The target is a heavy metal transport/detoxification protein, or possibly one domain of it. The binder, an antibody Fv, sits on a site made up of strands and neighbouring helix and loop residues.

Target sequence: MEKASMYIFGMSCAGCVASVKMALEDVPGVKHAAVDLEQCMAVVEYEAPATVEQLEMAVKEAGFTVEK

Starting binder: VH: EVQLLESGGGLVQPGGSLRLSCAASGFTIDTYYMSWVRQAPGKGLEWVSSILVEFDVTYYADSVKGRFTISRDNSKNTLYLQMNSLRAEDTAVYYCARRDYYEDSKESGLGVWGQGTTVTVSS VL: QAVLTQPASLSASPGASASLTCTLRSGINLGDYFIYWYQQKPGSPPQYLLRYKSDSNKQQGSGVPSRFSGSKDASANAGILLISGLQSEDEADYYCMIYYRGQAVFGGGTKLTVL

A model of the two together, with the target as the first chain:
């Protein structure tokens, strides 16, 4: 079980949080995601086959900016 | 009623160790961002460390990294700060604080604070 | 790294307004973050006052009078705490804070004196 933190910009409301959480949790291998509007970040628990690149891509495809 | 109560402060010599406790009541710490914030005599607030309890993810100020360890015991509903290799500049009142996550935006930020416990590091 | 800068002191008369500034260093856009404000009186822990990101995304702390309000000056990359109708009990230290990369970053604080 691995953990990743990601910093996410462009989230403005609870709907944005829900969209990002859903996008992350839909990546195969993700067990749990917490998305934090106030800290501009998400923390993700995952295992193979999920990768950090896939998690970042999921957030970008949901319409938000990701920093490392 | 939601409350935080710090304990374990005291007088210690440089290089010594001390463990602070923060007992929580009126809520369970399991899913909260919990923090230690300190204030040296006559100085401002300085963030020390935080833990995202649900994920067991920890954060530290550069000034304490490698010397302090934040932890918790969910069965005792208690947050800890283990302080090693103490220095005179660690002298402060140490506050425990809880971040709130409300969709309706009440009690936000570090909204619940304890009364603090005093740590004095002196020869 | 995020650094919040506040003036060390400010004085204002009872009944007047005080405008407390909190400037985030260049390179990090304050517009992306909630700014949080805390009041602290001697011998007591800090108390949460309010947070502000924009006029449509702000929150007053429970029991905090409406004469306390938040805003931002985008050109200065600064948050502002406005206290109108100053009362003697408003004499206190005031801190700003942002969450940044998992950290709770505080400004140095402003001592407000009501004369």
């Amino acid at each position: 079980m691995e953990k990743a933190s990601m910093y996410i910009f462009g989230m403005s409301c609870a709907g944005c949080v829900a969209s990002v959480k859903m996008a992350l949790e839909d990546v195969p291998g993700v067990k749990h995601a917490a998305v934090d509007l106030e800290q501009c970040m998400a923390v993700v628990e995952y295992e193979a086959p999920a990768t950090v690149e896939q998690l970042e891509m999921a957030v970008k495809e949901a319409g938000f900016t990701v920093e490392k | 009623e939601v409350q935080l109560l710090e304990s374990g402060g005291g007088l210690v010599q440089p290089g010594g160790s001390l463990r602070l406790s923060c007992a929580a009541s009126g809520f369970t710490i399991d899913t909260y961002y919990m923090s230690w914030v300190r204030q040296a005599p006559g100085k401002g607030l300085e963030w020390v460390s935080s833990i995202l309890v649900e994920f067991d993810v920890t954060y530290y100020a550069d000034s304490v990294k490698g010397r302090f360890t934040i932890s918790r015991d969910n069965s005792k509903n208690t947050l800890y700060l283990q302080m090693n290799s103490l220095r005179a500049e660690d002298t402060a009142v140490y506050y425990c604080a809880r971040r709130d996550y409300y969709e309706d935006s009440k009690e936000s930020g570090l909204g619940v604070w304890g009364q603090g416990t005093t740590v004095t590091v002196s020869s | 790294q995020a650094v919040l800068t506040q003036p060390a002191s400010l004085s204002a008369s009872p009944g007047a307004s005080a405008s407390l500034t909190c400037t985030l260093r260049s390179g990090i856009n304050l517009g992306d973050y909630f700014i949080y404000w805390y009041q602290q009186k001697p011998g007591s822990p800090p108390q949460y006052l309010l947070r502000y990101k924009s006029d449509s995304n702000k929150q007053q702390g429970s029991g905090v009078p409406s004469r306390f309000s938040g805003s931002k000056d985008a050109s200065a990359n600064a948050g502002i705490l406005l206290i109108s109708g100053l009362q003697s009990e408003d004499e206190a230290d005031y801190y700003c804070m942002i969450y940044y990369r998992g950290q709770a970053v505080f400004g140095g604080g402003t001592k407000l004196t009501v004369l």

Nothing here comes from an assay: every structure and every effect on binding is a model's prediction. Numbering runs sequentially along each chain. Binder residues are marked VH or VL, and unmarked residues belong to the target.

## Mutant 1: VH F55L + D100H

Here VH F55L + D100H raises predicted binding over the starting design. In CDR-H2, VH L55 keeps the backbone hydrogen bond to K3 and the packing against H32, V43 and E45, but gives up A34. VH H100, like the aspartate before it, only grazes E38.

Elsewhere, VH L52 now packs against V43, VH Y101 against A34 and VH E103 against V17, suggesting a better overall fit. This mutant becomes the current lead.

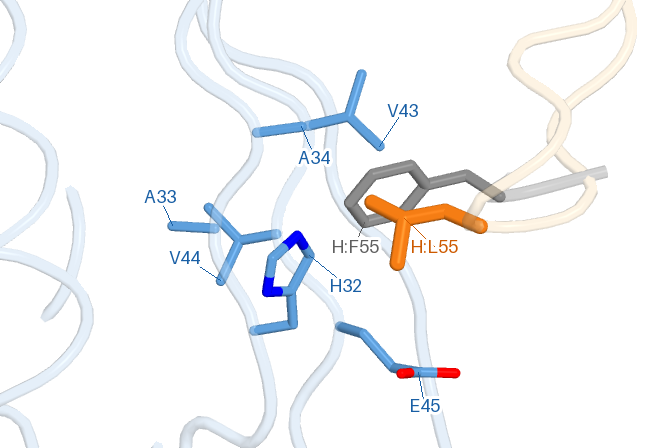
VH F55L near target H32, V43 and E45, with the old side chain gray, the new one orange and target residues blue. In every panel, a dashed line is a polar contact in that particular model; the text counts only contacts that most of the models share.

## Mutant 2: VH V57I + Y59F

The VH V57I + Y59F variant's engagement with the target likely fades. In the current lead, VH V57 brushes K3 and V43, and VH Y59 brushes S5, M41 and V43. The mutant cannot be placed reliably, so contacts do not explain the setback. Neither substitution is kept.

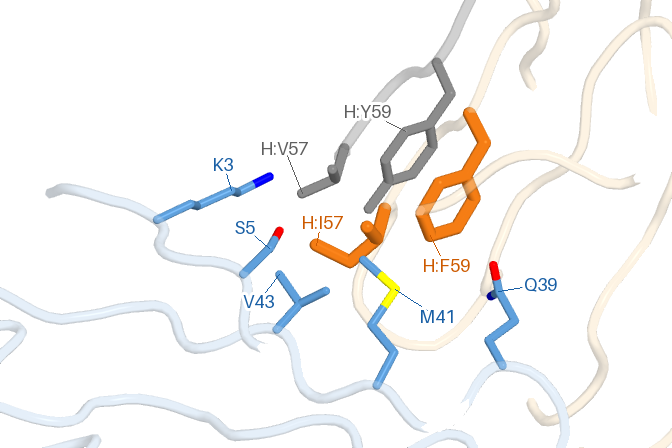
VH V57I + Y59F near target K3, S5, M41 and V43.

## Mutant 3: VH R99Q + VL D32F

Carrying VH R99Q + VL D32F, the binder far outperforms the current lead in predicted binding. VH R99 forms a salt bridge with D36 and rests against Q39, whereas glutamine only skims Q39. VL position 32 contacts F9 with either side chain.

VH Y33 and VH Y59 gain packing against M41, and VH Y59 hydrogen bonds to S5, which may outweigh the lost salt bridge. Both substitutions carry forward, though neither can be credited alone.

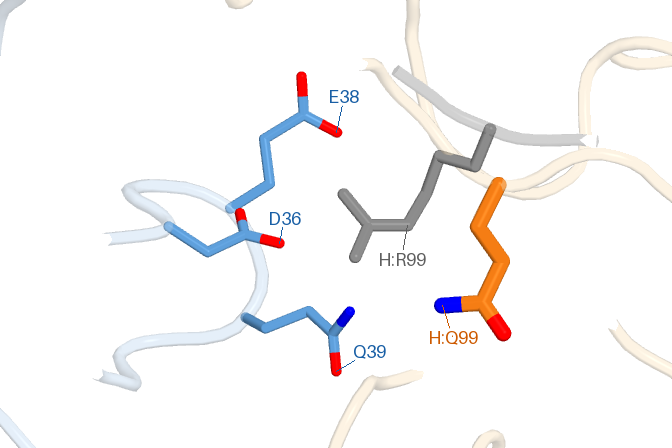
VH R99Q near target D36, E38 and Q39.

## Mutant 4: VH Y33F + Y59R

Here VH Y33F + Y59R sharply lowers predicted binding. VH F33 keeps the tyrosine's contacts with Q39 and M41 and adds D36. VH R59 still hydrogen bonds to S5 and also reaches Y7, but leaves M41, while VH V57 loses V43. New polar contacts may be poor compensation for hydrophobic packing on these strands. The current lead stands.

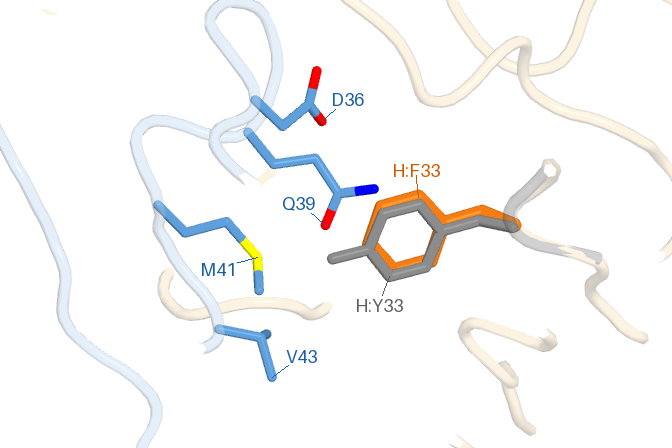
VH Y33F near target D36, Q39 and M41.

## Mutant 5: VH L55H + Q99Y

With VH L55H + Q99Y, engagement likely fades steeply, and the pair is dropped. No dependable pose emerges. Polar histidine may suit the patch around V43 less well than leucine, and tyrosine may crowd the spot where VH Q99 just meets Q39.

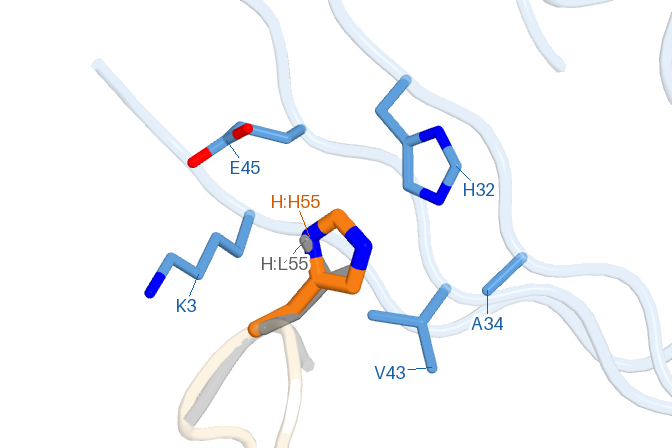
VH L55H, laid onto the current lead's pose, near target H32, V43 and E45.

## Mutant 6: VL Y33K + R101Y

The binder carrying VL Y33K + R101Y falls far short of the current lead in modelled binding. Before the change, VL Y33 lies against F9, while VL R101 packs against Y7 and hydrogen bonds to the K68 backbone. The mutant's placement is uncertain, but disturbing either patch could be costly.

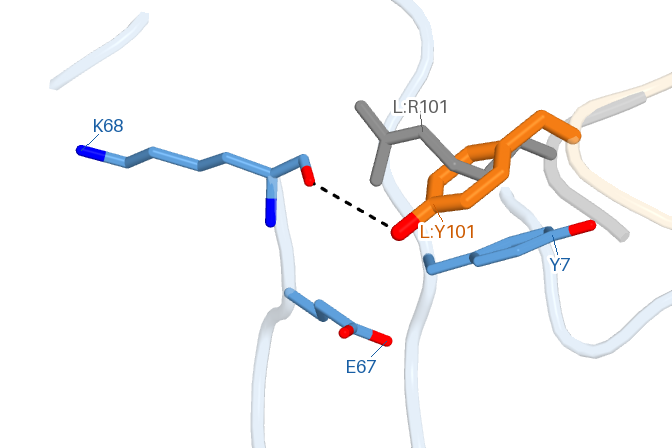
VL R101Y near target Y7, E67 and K68.

## Mutant 7: VL Y33S + Y36N

Here VL Y33S + Y36N greatly lowers computed binding and is set aside. Small polar side chains replace the ring against F9 and the tyrosine that both contacts and hydrogen bonds to E38. Lost packing is a plausible cause, though there is no trustworthy pose to confirm it.

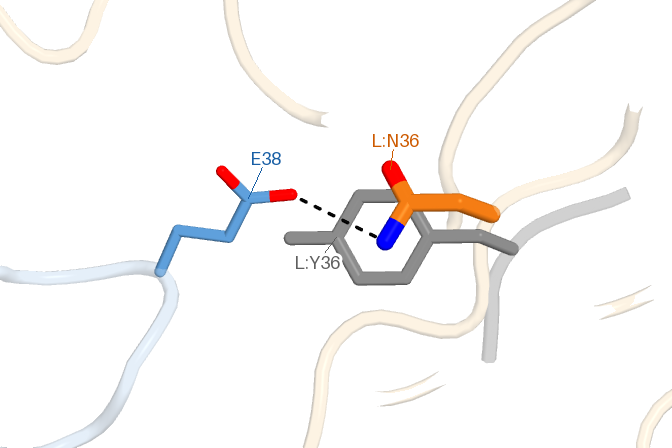
VL Y36N near target E38.

## Mutant 8: VL Y33W + Y36T

The VL Y33W + Y36T variant likely engages the target far less well than the current lead. Tryptophan offers F9 a bulkier ring, while threonine has much less reach toward E38 than tyrosine. With the pose unresolved, either could be responsible.

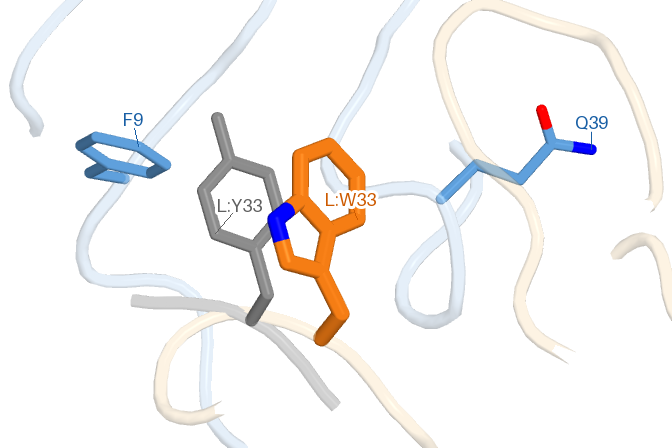
VL Y33W near target F9 and Q39.

## Mutant 9: VH S108G + VL F32D

With VH S108G + VL F32D, the binder is predicted to outperform the current lead. VH G108 grazes E38, as serine does. VL position 32 returns to its starting aspartate and still contacts F9, so that contact needs no ring. Elsewhere, VL R101 regains the starting design's salt bridge with E67, which may contribute. This mutant takes over as the current lead.

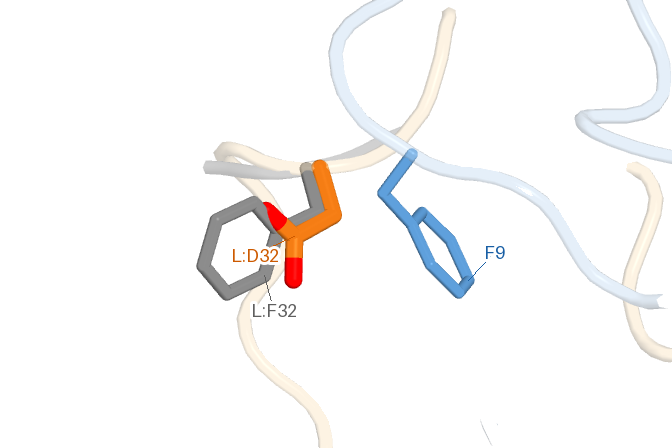
VL F32D near target F9.

## Mutant 10: VH Y33K + VL Y33M

Here VH Y33K + VL Y33M cuts predicted binding severely. VH K33 trades packing against M41 for a hydrogen bond to Q39, and VL M33 lets go of F9. VH H100 also loses the contacts it has with D36 and E38 in the current lead. The rings may help seat the binder, and both are retained.

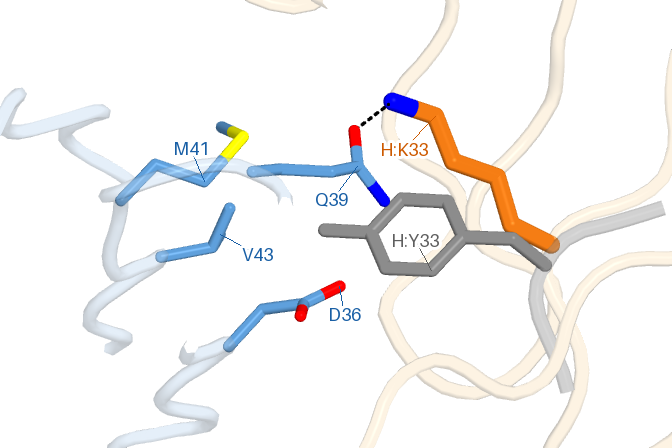
VH Y33K near target D36, Q39 and M41.

## Mutant 11: VH E107D + VL R51K

The VH E107D + VL R51K variant's engagement likely weakens greatly, so it goes no further. Either acid at VH position 107 hardly reaches E38, and VL K51 preserves arginine's packing and salt bridge with E38. The salt bridge between VL R101 and E67 disappears, but the local contacts do not explain so large a drop.

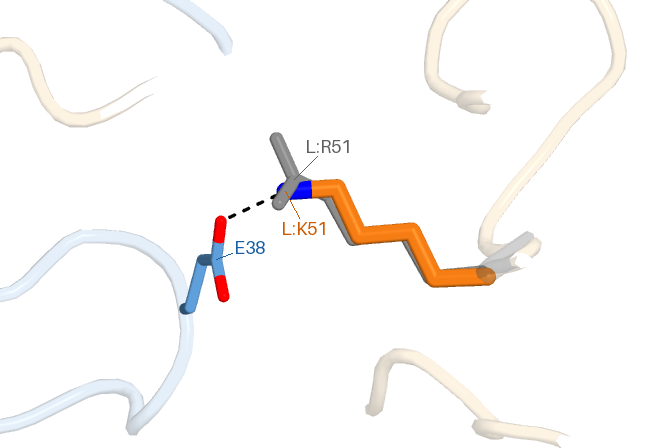
VL R51K near target E38.

## Mutant 12: VH S105A + G109Q

Carrying VH S105A + G109Q, the binder trails the current lead by a wide margin in predicted binding. The light touch of VH S105 on E38 and the backbone hydrogen bond from VH G109 to E38 both vanish. Glycine may permit a CDR-H3 shape that glutamine cannot easily adopt.

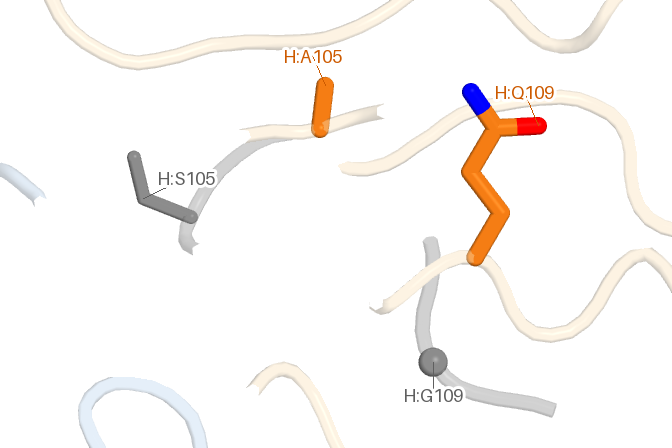
VH S105A + G109Q, with the old binder laid onto the new pose.

## Mutant 13: VH E54Q + Y102M

Here VH E54Q + Y102M strongly lowers modelled binding and is discarded. VH position 54 stays at the fringe of H32. VH Y102 hydrogen bonds to H32 and packs against A34 and D36, but methionine holds no lasting contact. VH H100 also loses D36 and Q39, suggesting that the tyrosine steadies this part of CDR-H3.

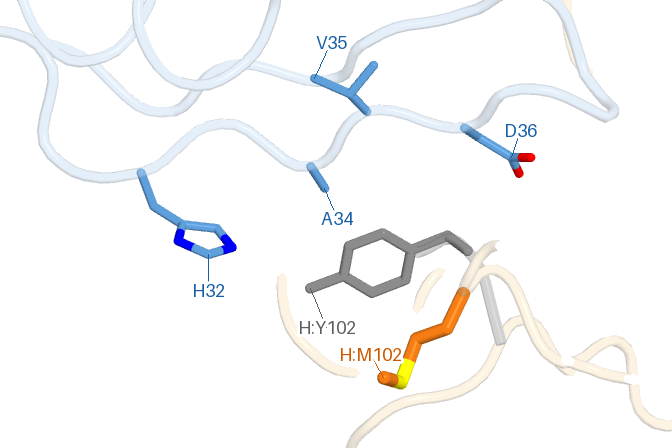
VH Y102M near target H32, A34 and D36.

## Mutant 14: VH Y102F + VL Y36N

With VH Y102F + VL Y36N, engagement likely falls far below the current lead's. VL N36 keeps the hydrogen bond to E38 but not the packing. VH F102 lacks the hydroxyl for bonding to H32 and also slips off A34 and D36, while VH H100 again loses D36. A ring alone may be insufficient here, although the VL substitution could share the blame.

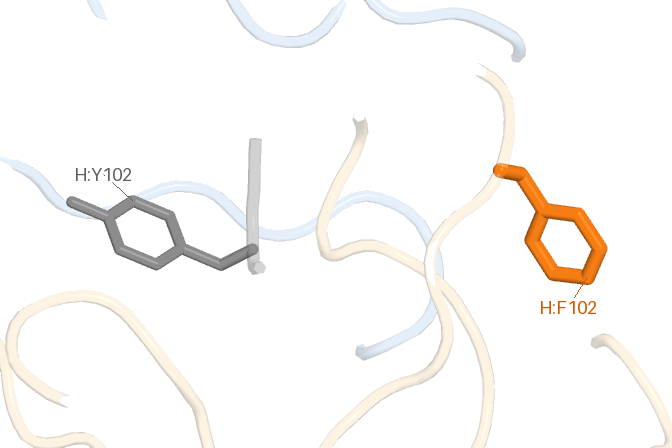
VH Y102F, with the old binder laid onto the new pose.

## Mutant 15: VL R51L + R101P

The binder carrying VL R51L + R101P is expected to bind much more weakly than the current lead. Its pose is unclear, but neither replacement can form the salt bridges that link VL R51 to E38 and VL R101 to E67. Proline may also distort CDR-L3.

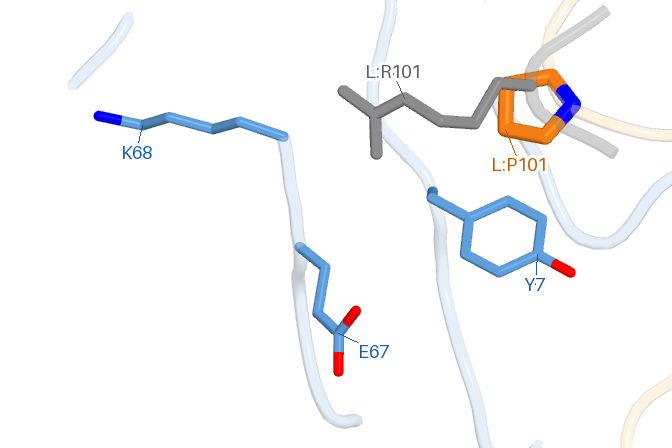
VL R101P near target Y7, E67 and K68.

## Mutant 16: VH G108L + VL R101F

Here VH G108L + VL R101F steeply lowers predicted binding and is not kept. The model settles on no reliable arrangement. Leucine may crowd the loop beside E38, and phenylalanine, even if it could rest against Y7, lacks arginine's charge for E67.

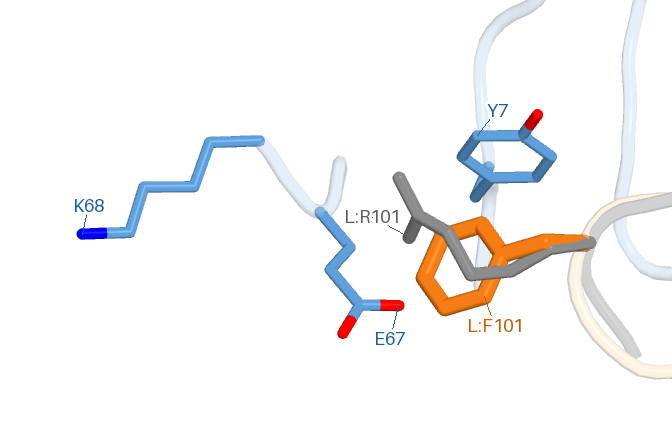
VL R101F, laid onto the current lead's pose, near target Y7, E67 and K68.

## What this target wants from a binder

Mutant 9 is the best design overall, with predicted binding far above the start. Its net substitutions are VH F55L + R99Q + D100H + S108G.

Final binder: VH: EVQLLESGGGLVQPGGSLRLSCAASGFTIDTYYMSWVRQAPGKGLEWVSSILVELDVTYYADSVKGRFTISRDNSKNTLYLQMNSLRAEDTAVYYCARQHYYEDSKEGGLGVWGQGTTVTVSS VL: QAVLTQPASLSASPGASASLTCTLRSGINLGDYFIYWYQQKPGSPPQYLLRYKSDSNKQQGSGVPSRFSGSKDASANAGILLISGLQSEDEADYYCMIYYRGQAVFGGGTKLTVL

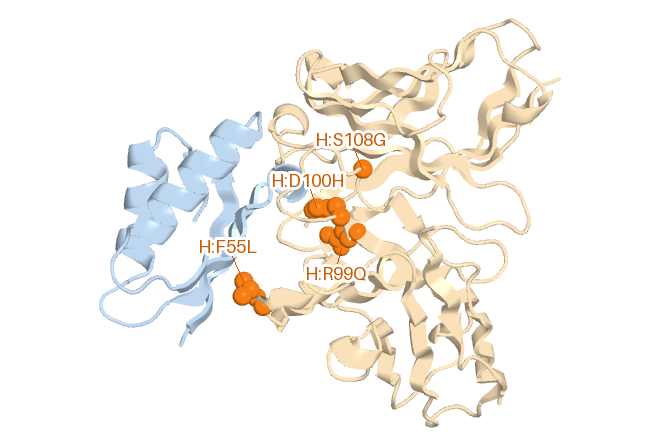
The final complex, with the target pale blue, the binder pale orange and side chains that differ from the start as orange spheres.

The predictions favor hydrogen bond donors and positive charges at specific acidic residues. E38 takes VL R51, VL Y36 and the backbone of VH G109, while E67 pairs with VL R101. Not every acid needs a salt bridge: the best design meets D36 with VH H100 and has glutamine at VH position 99.

Along the strands, they favor leucine at VH position 55 against V43, and tyrosines elsewhere: VH Y33 and VH Y59 on M41, VH Y102 at H32, A34 and D36, and VL Y33 on F9.

They argue against replacing those tyrosines or arginines, even conservatively, and against adding bulk at VH G108 or VH G109. Because every mutant pairs substitutions, these preferences are firmer for the combinations than for any single position.